The target was the human KIAA0147 protein.

Target sequence: GSSGSSGRHVACLARSERGLGFSIAGGKGSTPYRAGDAGIFVSRIAEGGAAHRAGTLQVGDRVLSINGVDVTEARHDHAVSLLTAASPTIALLLEREAGSGPSSG

Starting minibinder sequence: DDLNYSDEELFAKAYNIAKPHPELISEKNRQEFYQFLNEVLITGDPKEAFKKFSPERKKIARRLSRLIVREYRKRQ

Predicted complex (target, then binder):
């Protein structure tokens, strides 16, 4: 494993007829998820949904890219559009702040 | 256009307009409407997402959906 200032990881979700099971908040043109930060974040994970079952996302994860498209400075509606596109899979590059996780392992 | 559309159908029409054509929606309405589209990410189906909105959210979503559909038709 490698270490860095923040934990980054890829979450891959297969699109199904039941959706992705999470939502985002933030992005330009929308209310920020947290003050002073216009980034896009995972805001909600539906219990029992695809994202919850995968276990690779957490509420508060920053979304850096969606299917290789950089969204670090993207508008909220652009990021929602990328997530709602008819892609068979959604690959998310996520950033999670160090020391904010519940587990030490 | 038709007054006989159910609220779910109207929301789905607005979703299908807003998804490929965000520029046809005023910035204010887009910001508000896209909060509702965010819920579609959970289920993948705008009609199913609409059914899960609270009664208060359903009223707002219906009103925004009417505005979006009318704005789209004016711009065609």
């Amino acid at each position: 494993g490698s270490s860095g200032s923040s934990g980054r990881h890829v979450a891959c979700l297969a699109r199904s007829e039941r959706g992705l099971g999470f939502s985002i908040a933030g992005g330009k043109g929308s209310t920020p998820y947290r003050a002073g930060d216009a980034g896009i974040f995972v805001s909600r994970i539906a219990e029992g949904g695809a994202a919850h079952r995968a276990g690779t996302l957490q509420v508060g994860d920053r979304v850096l890219s969606i299917n290789g498209v950089d969204v670090t400075e993207a508008r909220h509606d652009h990021a929602v559009s990328l997530l709602t596109a008819a892609s068979p899979t959604i690959a998310l590059l996520l950033e999670r702040e160090a020391g904010s996780g519940p587990s030490s392992g | 256009d038709d007054l006989n559309y159910s609220d779910e159908e109207l929301f789905a029409k607005a979703y299908n307009i807003a998804k490929p054509h965000p520029e046809l929606i005023s910035e204010k309405n887009r910001q508000e409407f896209y909060q509702f589209l965010n819920e579609v990410l959970i289920t993948g189906d705008p009609k199913e997402a609409f059914k899960k909105f609270s009664p208060e959210r359903k009223k707002i979503a219906r009103r925004l959906s009417r505005l979006i559909v009318r704005e789209y038709r004016k711009r065609q």

All structures were modelled, and all effects on binding were predicted from them rather than measured.

The first trial made two changes in the binder's second helix, R30W/L41Q. Arg30 had formed a salt bridge with target Asp77, while Leu41 lay against target Leu83 and Thr84 and made backbone hydrogen bonds to target Leu20 and Gly21. Predicted affinity decreased relative to the start, which remained the working design. The variant could not be placed reliably on the target. Losing the salt bridge was a plausible cause, but this trial could not separate the two changes.

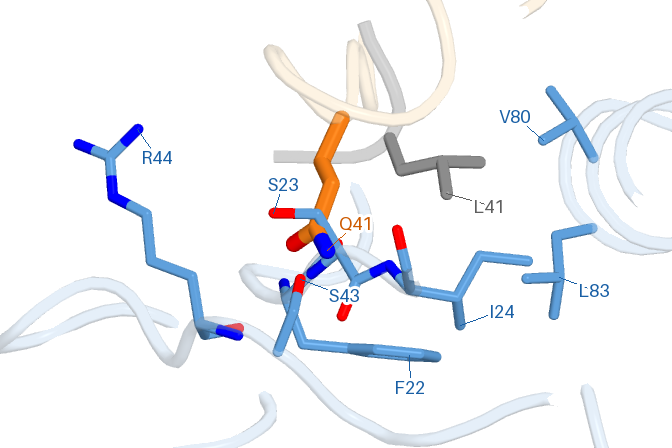
L41Q laid onto the earlier pose, with the old side chain gray, the new one orange and target residues, including Phe22, Val80 and Leu83, blue. In every panel, a dashed line is a polar contact in that particular model; the discussion ignores those that don't recur across predictions.

The second trial was N38S/E39M, on the same helix. Asn38 had touched target Ser23 and Ile24, hydrogen bonding to the latter's backbone, and Glu39 had paired with target Arg44. The changes were predicted to be detrimental to binding and were dropped. No dependable complex emerged. Serine may have been too short to reach the backbone, and methionine had no charge to offer the arginine, so either could have been responsible.

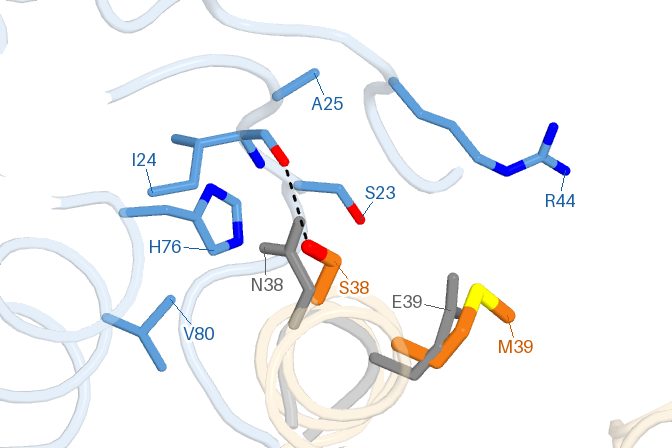
N38S/E39M with target Ser23, Ile24 and Arg44.

The third trial took L41Q alone, replacing the leucine that met target Leu83 and Thor84. Here predicted binding held about steady, and the leucine was retained. Glutamine preserved the backbone hydrogen bonds and the Thr84 contact but let go of Leu83. Meanwhile binder Asn38 reached target Val80, and binder Ile42 lost target Phe22. The tolerance suggested that position 41 worked largely through its backbone, and pointed to R30W as the likelier problem in the first trial.

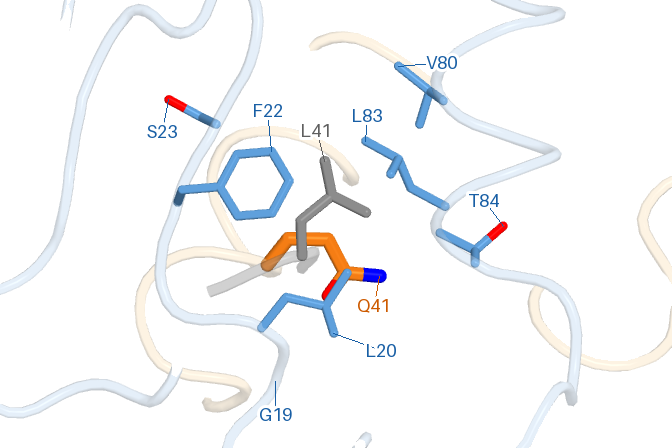
L41Q with target Leu20, Phe22, Leu83 and Thr84.

The fourth trial, R30Y, replaced the arginine paired with target Asp77. Computed affinity fell below that of the working design, and the change was discarded. The binding arrangement was uncertain, but tyrosine, like tryptophan, put a neutral ring where a flexible, positive side chain had faced an aspartate, which probably explained the loss.

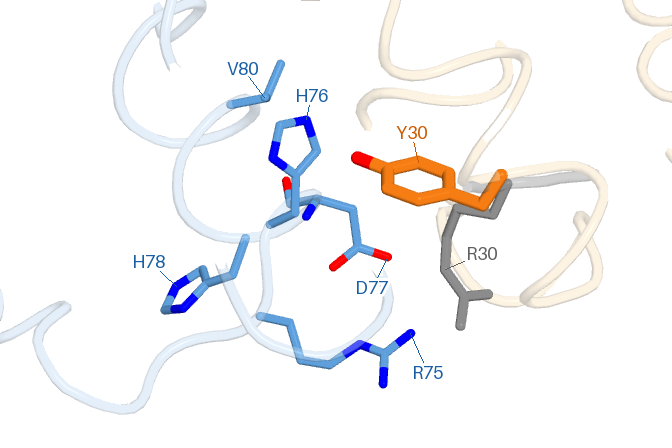
R30Y laid onto the earlier pose, near target Arg75, His76 and Asp77.

The fifth trial was L37Y/N38I. Leu37, also in the second helix, had only grazed target Val80, while Asn38 held the backbone of target Ile24. The pair was predicted to harm binding and was set aside. There was no trustworthy model of the new contacts. Isoleucine could not form a side-chain hydrogen bond, and tyrosine may have crowded the target's helix.

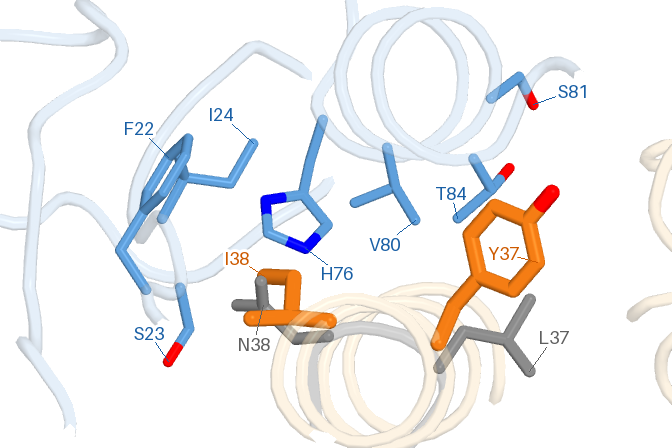
L37Y/N38I laid onto the earlier pose, near target Ser23, Ile24, Val80 and Thr84.

The sixth trial, N38R, changed only the asparagine beside target Ser23 and Ile24. This lowered predicted binding, so Asn38 stayed. Again the binder found no well-defined placement. Arginine could donate hydrogen bonds but was much longer and charged, so the target's strand seemed to prefer a compact, neutral amide.

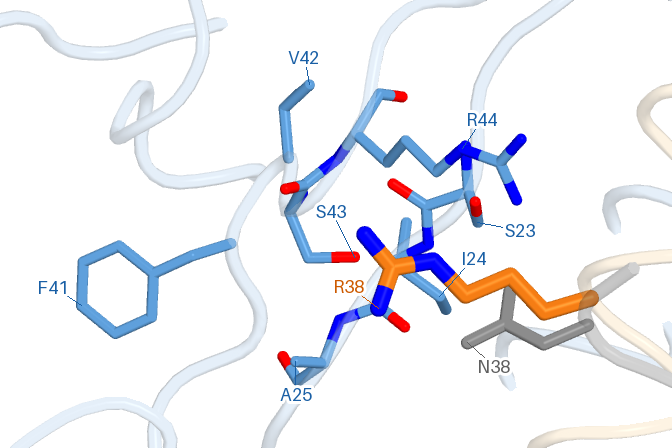
N38R laid onto the earlier pose, near target Ser23, Ile24 and Arg44.

The seventh trial, P20Y, changed a first-helix proline that had no consistent contact with the target. Predicted affinity increased greatly, and the variant became the working design. Tyr20 rested against Ala86 in a target loop, and binder Lys19 gained contact with that alanine too. The ring probably extended the interface over a small nonpolar patch, and removing proline may also have let the backbone settle differently.

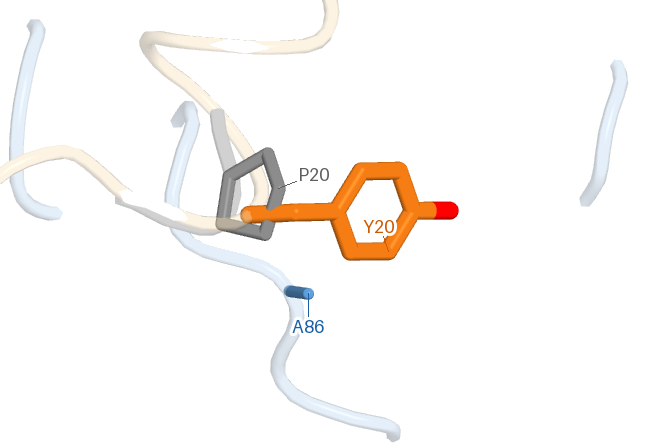
P20Y beside target Ala86, with the old binder laid onto the new pose.

The eighth trial, K19W, replaced the neighboring lysine, which lay against target Thr84 and Ala86. The change was predicted to be strongly detrimental and was not kept. With no reliable complex to inspect, one could only infer that a broad, rigid ring fitted this spot less well than a slender, flexible chain.

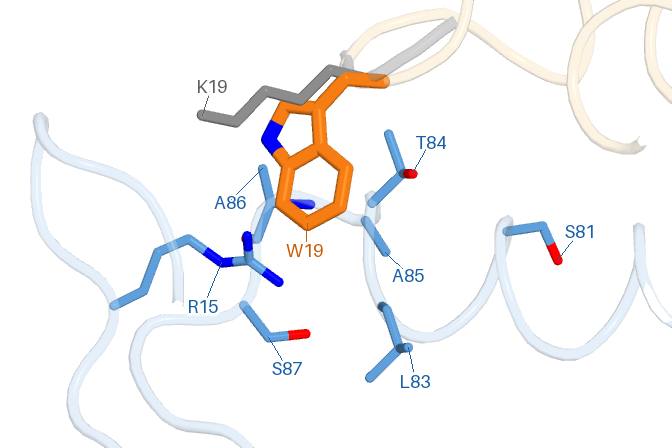
K19W laid onto the earlier pose, near target Arg15, Thr84 and Ala86.

The ninth trial was I42F, in the second helix. Ile42 had touched target Phe22 and Ser23 and made a backbone hydrogen bond to target Gly21. Here the change sharply lowered predicted binding, and the working design stood. Phe42 made no lasting contact, and binder Thr43 lost its backbone bond to target Gly19. In this sequence context, the ring apparently failed to settle against the strand and disturbed the adjoining backbone.

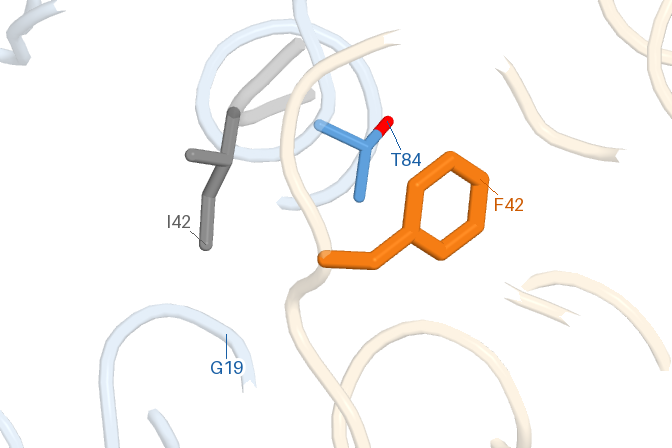
I42F with target Gly19 and Thr84, the old binder laid onto the new pose.

The tenth trial, K19R, returned to the lysine on target Thr84 and Ala86. Predicted affinity was roughly maintained, and lysine stayed. Arginine kept those contacts and added a backbone hydrogen bond to Ala86, but brought its positive charge near target Arg15. The bond and the repulsion may have offset each other.

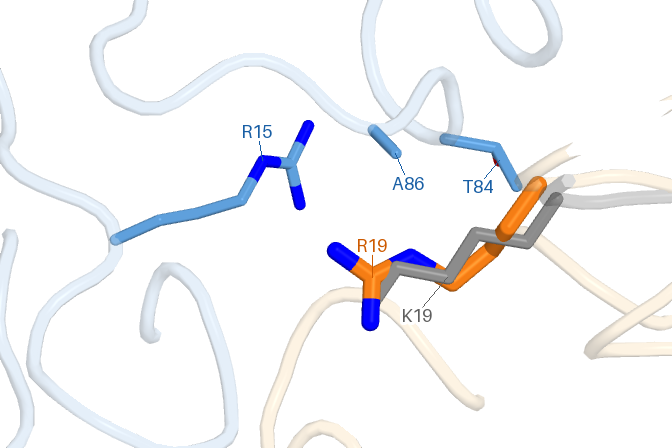
K19R with target Arg15, Thr84 and Ala86.

The eleventh trial, L37T, replaced a leucine that only brushed target Val80 and Thr84. It was predicted to weaken binding and was dropped. Threonine brushed the same residues, but binder Asn38 lost its packing against target Ile24. Leucine may have helped position that neighbor, a job less suited to a polar, beta-branched residue that favors helices less.

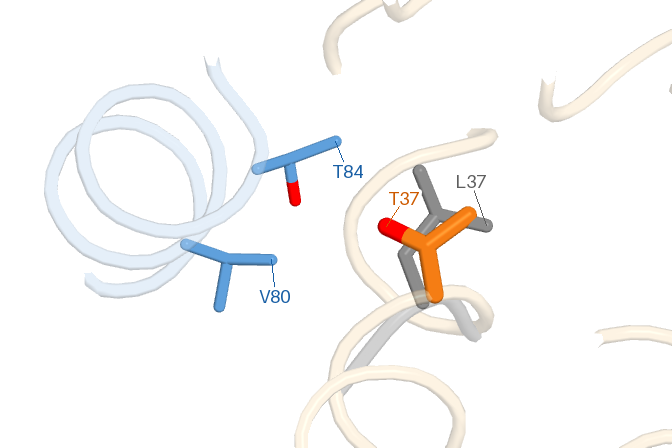
L37T with target Val80 and Thr84.

The twelfth trial, Q31N, shortened a second-helix glutamine that leaned on target Asp77 in the working design. This raised predicted binding and was carried forward. Asn31 only skimmed target Gly29 and Asp77, while binder Arg30 recovered its salbridge to Asp77, which had been missing from the preceding working design's model. The shorter amide probably left room for the charged pair to meet.

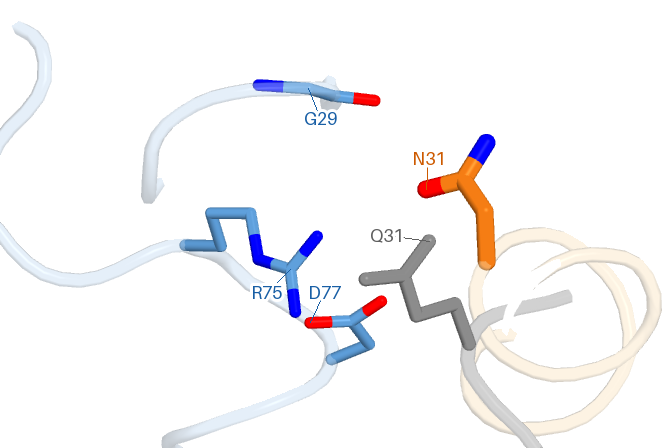
Q31N with target Gly29, Arg75 and Asp77.

The thirteenth trial, V40I, enlarged a second-helix valine that made no regular contact with the target. Computed affinity decreased steeply, so valine was retained. Ile40 did not engage the target either, though binder Asn38 gained contact with target Ser23 and lost target Val80. These shifts did not explain so large a loss; altered packing within the binder was one possibility.

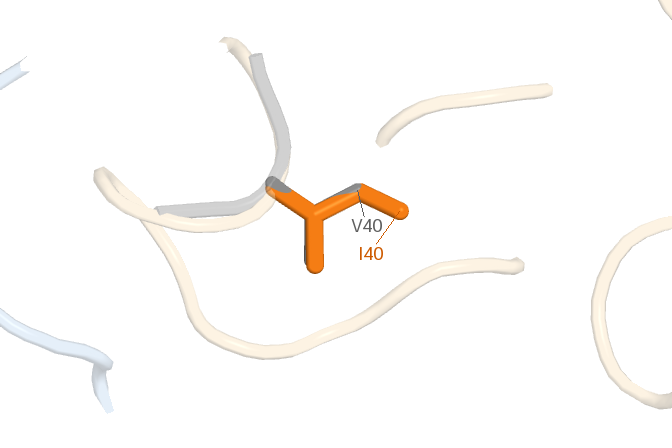
V40I, with no target residue close enough to be drawn.

The fourteenth trial combined E32I/I42F in the second helix. Glu32 had no stable target contact, while Ile42 touched target Phe22, Ser23 and Arg44 and bonded to the backbone of target Gly21. The pair was predicted to be beneficial, and both changes entered the working design. Ile32 stayed off the target. Phe42 now made a backbone hydrogen bond to target Phe22 and nestled against target Phe22, Arg44, Ile45 and Ala46, and binder Arg30 added packing against Asp77. In exchange, binder Asn38 lost its packing against Ile24, and binder Leu41 and Thr43 lost their backbone bonds to target Leu20 and Gly19, respectively.

The ring's broader contact may have outweighed those losses. Yet I42F alone had fared much worse, so its fit probably depended on Ile32, the intervening Q31N change, or both. Neither new change could take sole credit.

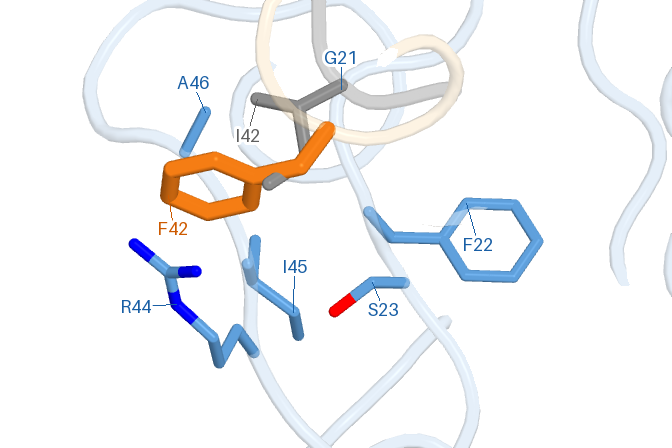
I42F with target Phe22, Arg44, Ile45 and Ala46.

The fifteenth trial was K19R/N31A. Lys19 touched target Thr84 and Ala86 and by now had its own backbone bond to Ala86, while Asn31 skimmed target Gly29, Arg75 and Asp77. Here predicted binding fell markedly, and the pair was rejected. Arg19 kept the lysine's contacts and bonded to the Thr84 backbone, but again approached target Arg15. Ala31 scarcely reached Asp77, and binder Arg30 lost both its packing and its salt bridge there. Since K19R had been neutral earlier, suspicion fell on alanine: asparagine may have helped orient Arg30 without obstructing it. The background had changed, however, so repulsion at position 19 could also have contributed.

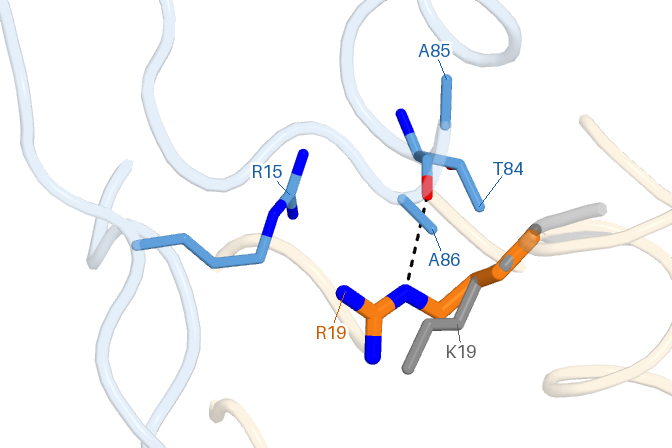
K19R with target Arg15, Thr84, Ala85 and Ala86.

The sixteenth trial, E48K, reversed the charge of a third-helix residue with no persistent target contact. Expected affinity was about the same, and the working design was unchanged. Lys48 also stayed clear of the target, probably too far away for its charge to matter.

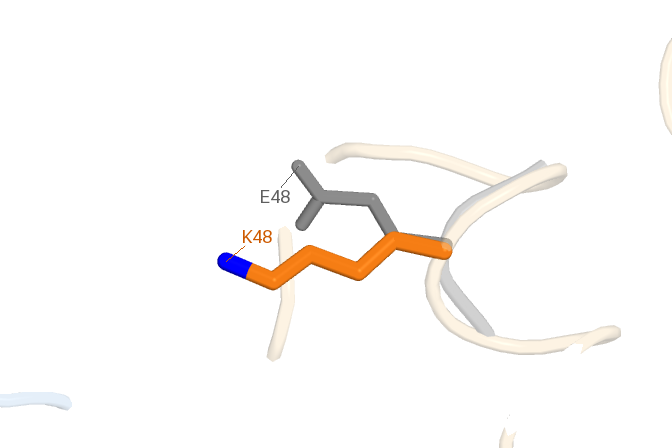
E48K, with no target residue near enough to appear.

The seventeenth trial, R30Q/E39P, replaced the binder residues that formed salt bridges with target Asp77 and Arg44. It was predicted to be highly detrimental and was not adopted. Neither new residue held on to the target. Binder Tyr34 gained target Thr84 and binder Leu41 regained its backbone bond to target Leu20, while binder Asn38 lost target Val80. The missing charge pairs were a likely cause, and proline may also have distorted the helix, but these effects could not be separated.

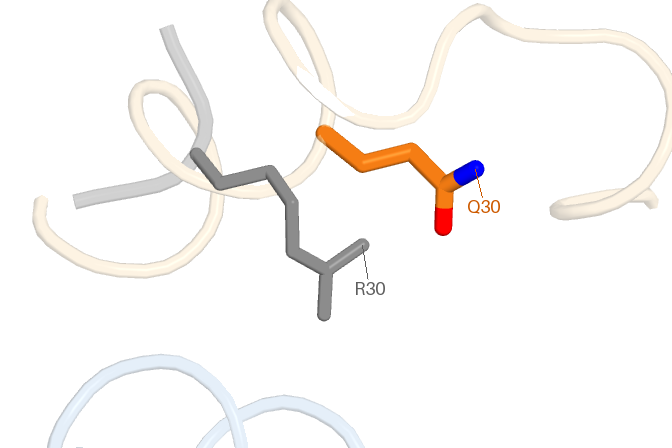
R30Q with the old binder laid onto the new pose and no target residue close enough to be drawn.

The best design overall came from the fourteenth trial and carried P20Y/Q31N/E32I/I42F. It was predicted to bind far better than the start, with a confidently modelled interface.

Final sequence: DDLNYSDEELFAKAYNIAKYHPELISEKNRNIFYQFLNEVLFTGDPKEAFKKFSPERKKIARRLSRLIVREYRKRQ

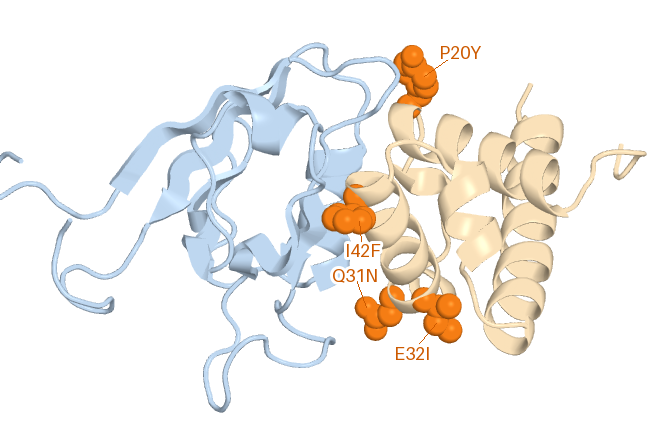
The whole final complex, with the target pale blue, the binder pale orange and the side chains of P20Y/Q31N/E32I/I42F as orange spheres.

Taken together, the predictions favored a binder whose second helix spanned the target's strands and helix with complementary charges: positive Arg30 for target Asp77 and negative Glu39 for target Arg44, although Glu39 was never changed alone. They favored short amides at binder position 38, to bond to the backbone of target Ile24, and at position 31, beside Arg30. Binder Tyr34, never varied, covered target Asp77, Val80 and Ser81. Binder positions 41 and 42 supplied backbone hydrogen bonds, with leucine or glutamine tolerated at 41 and a hydrophobic side chain at 42, where phenylalanine was favored only alongside Asn31 and Ile32. On the first helix, the predictions favored tyrosine at 20 against target Ala86 and a flexible lysine at 19, which joined binder Tyr15 on target Thr84.

They argued against aromatic rings at binder position 30, tryptophan at 19, replacing Asn38, and removing both salt bridges. They also favored leaving Leu37 and Val40 alone, since even modest changes to these residues, which had little or no contact with the target, reduced predicted binding.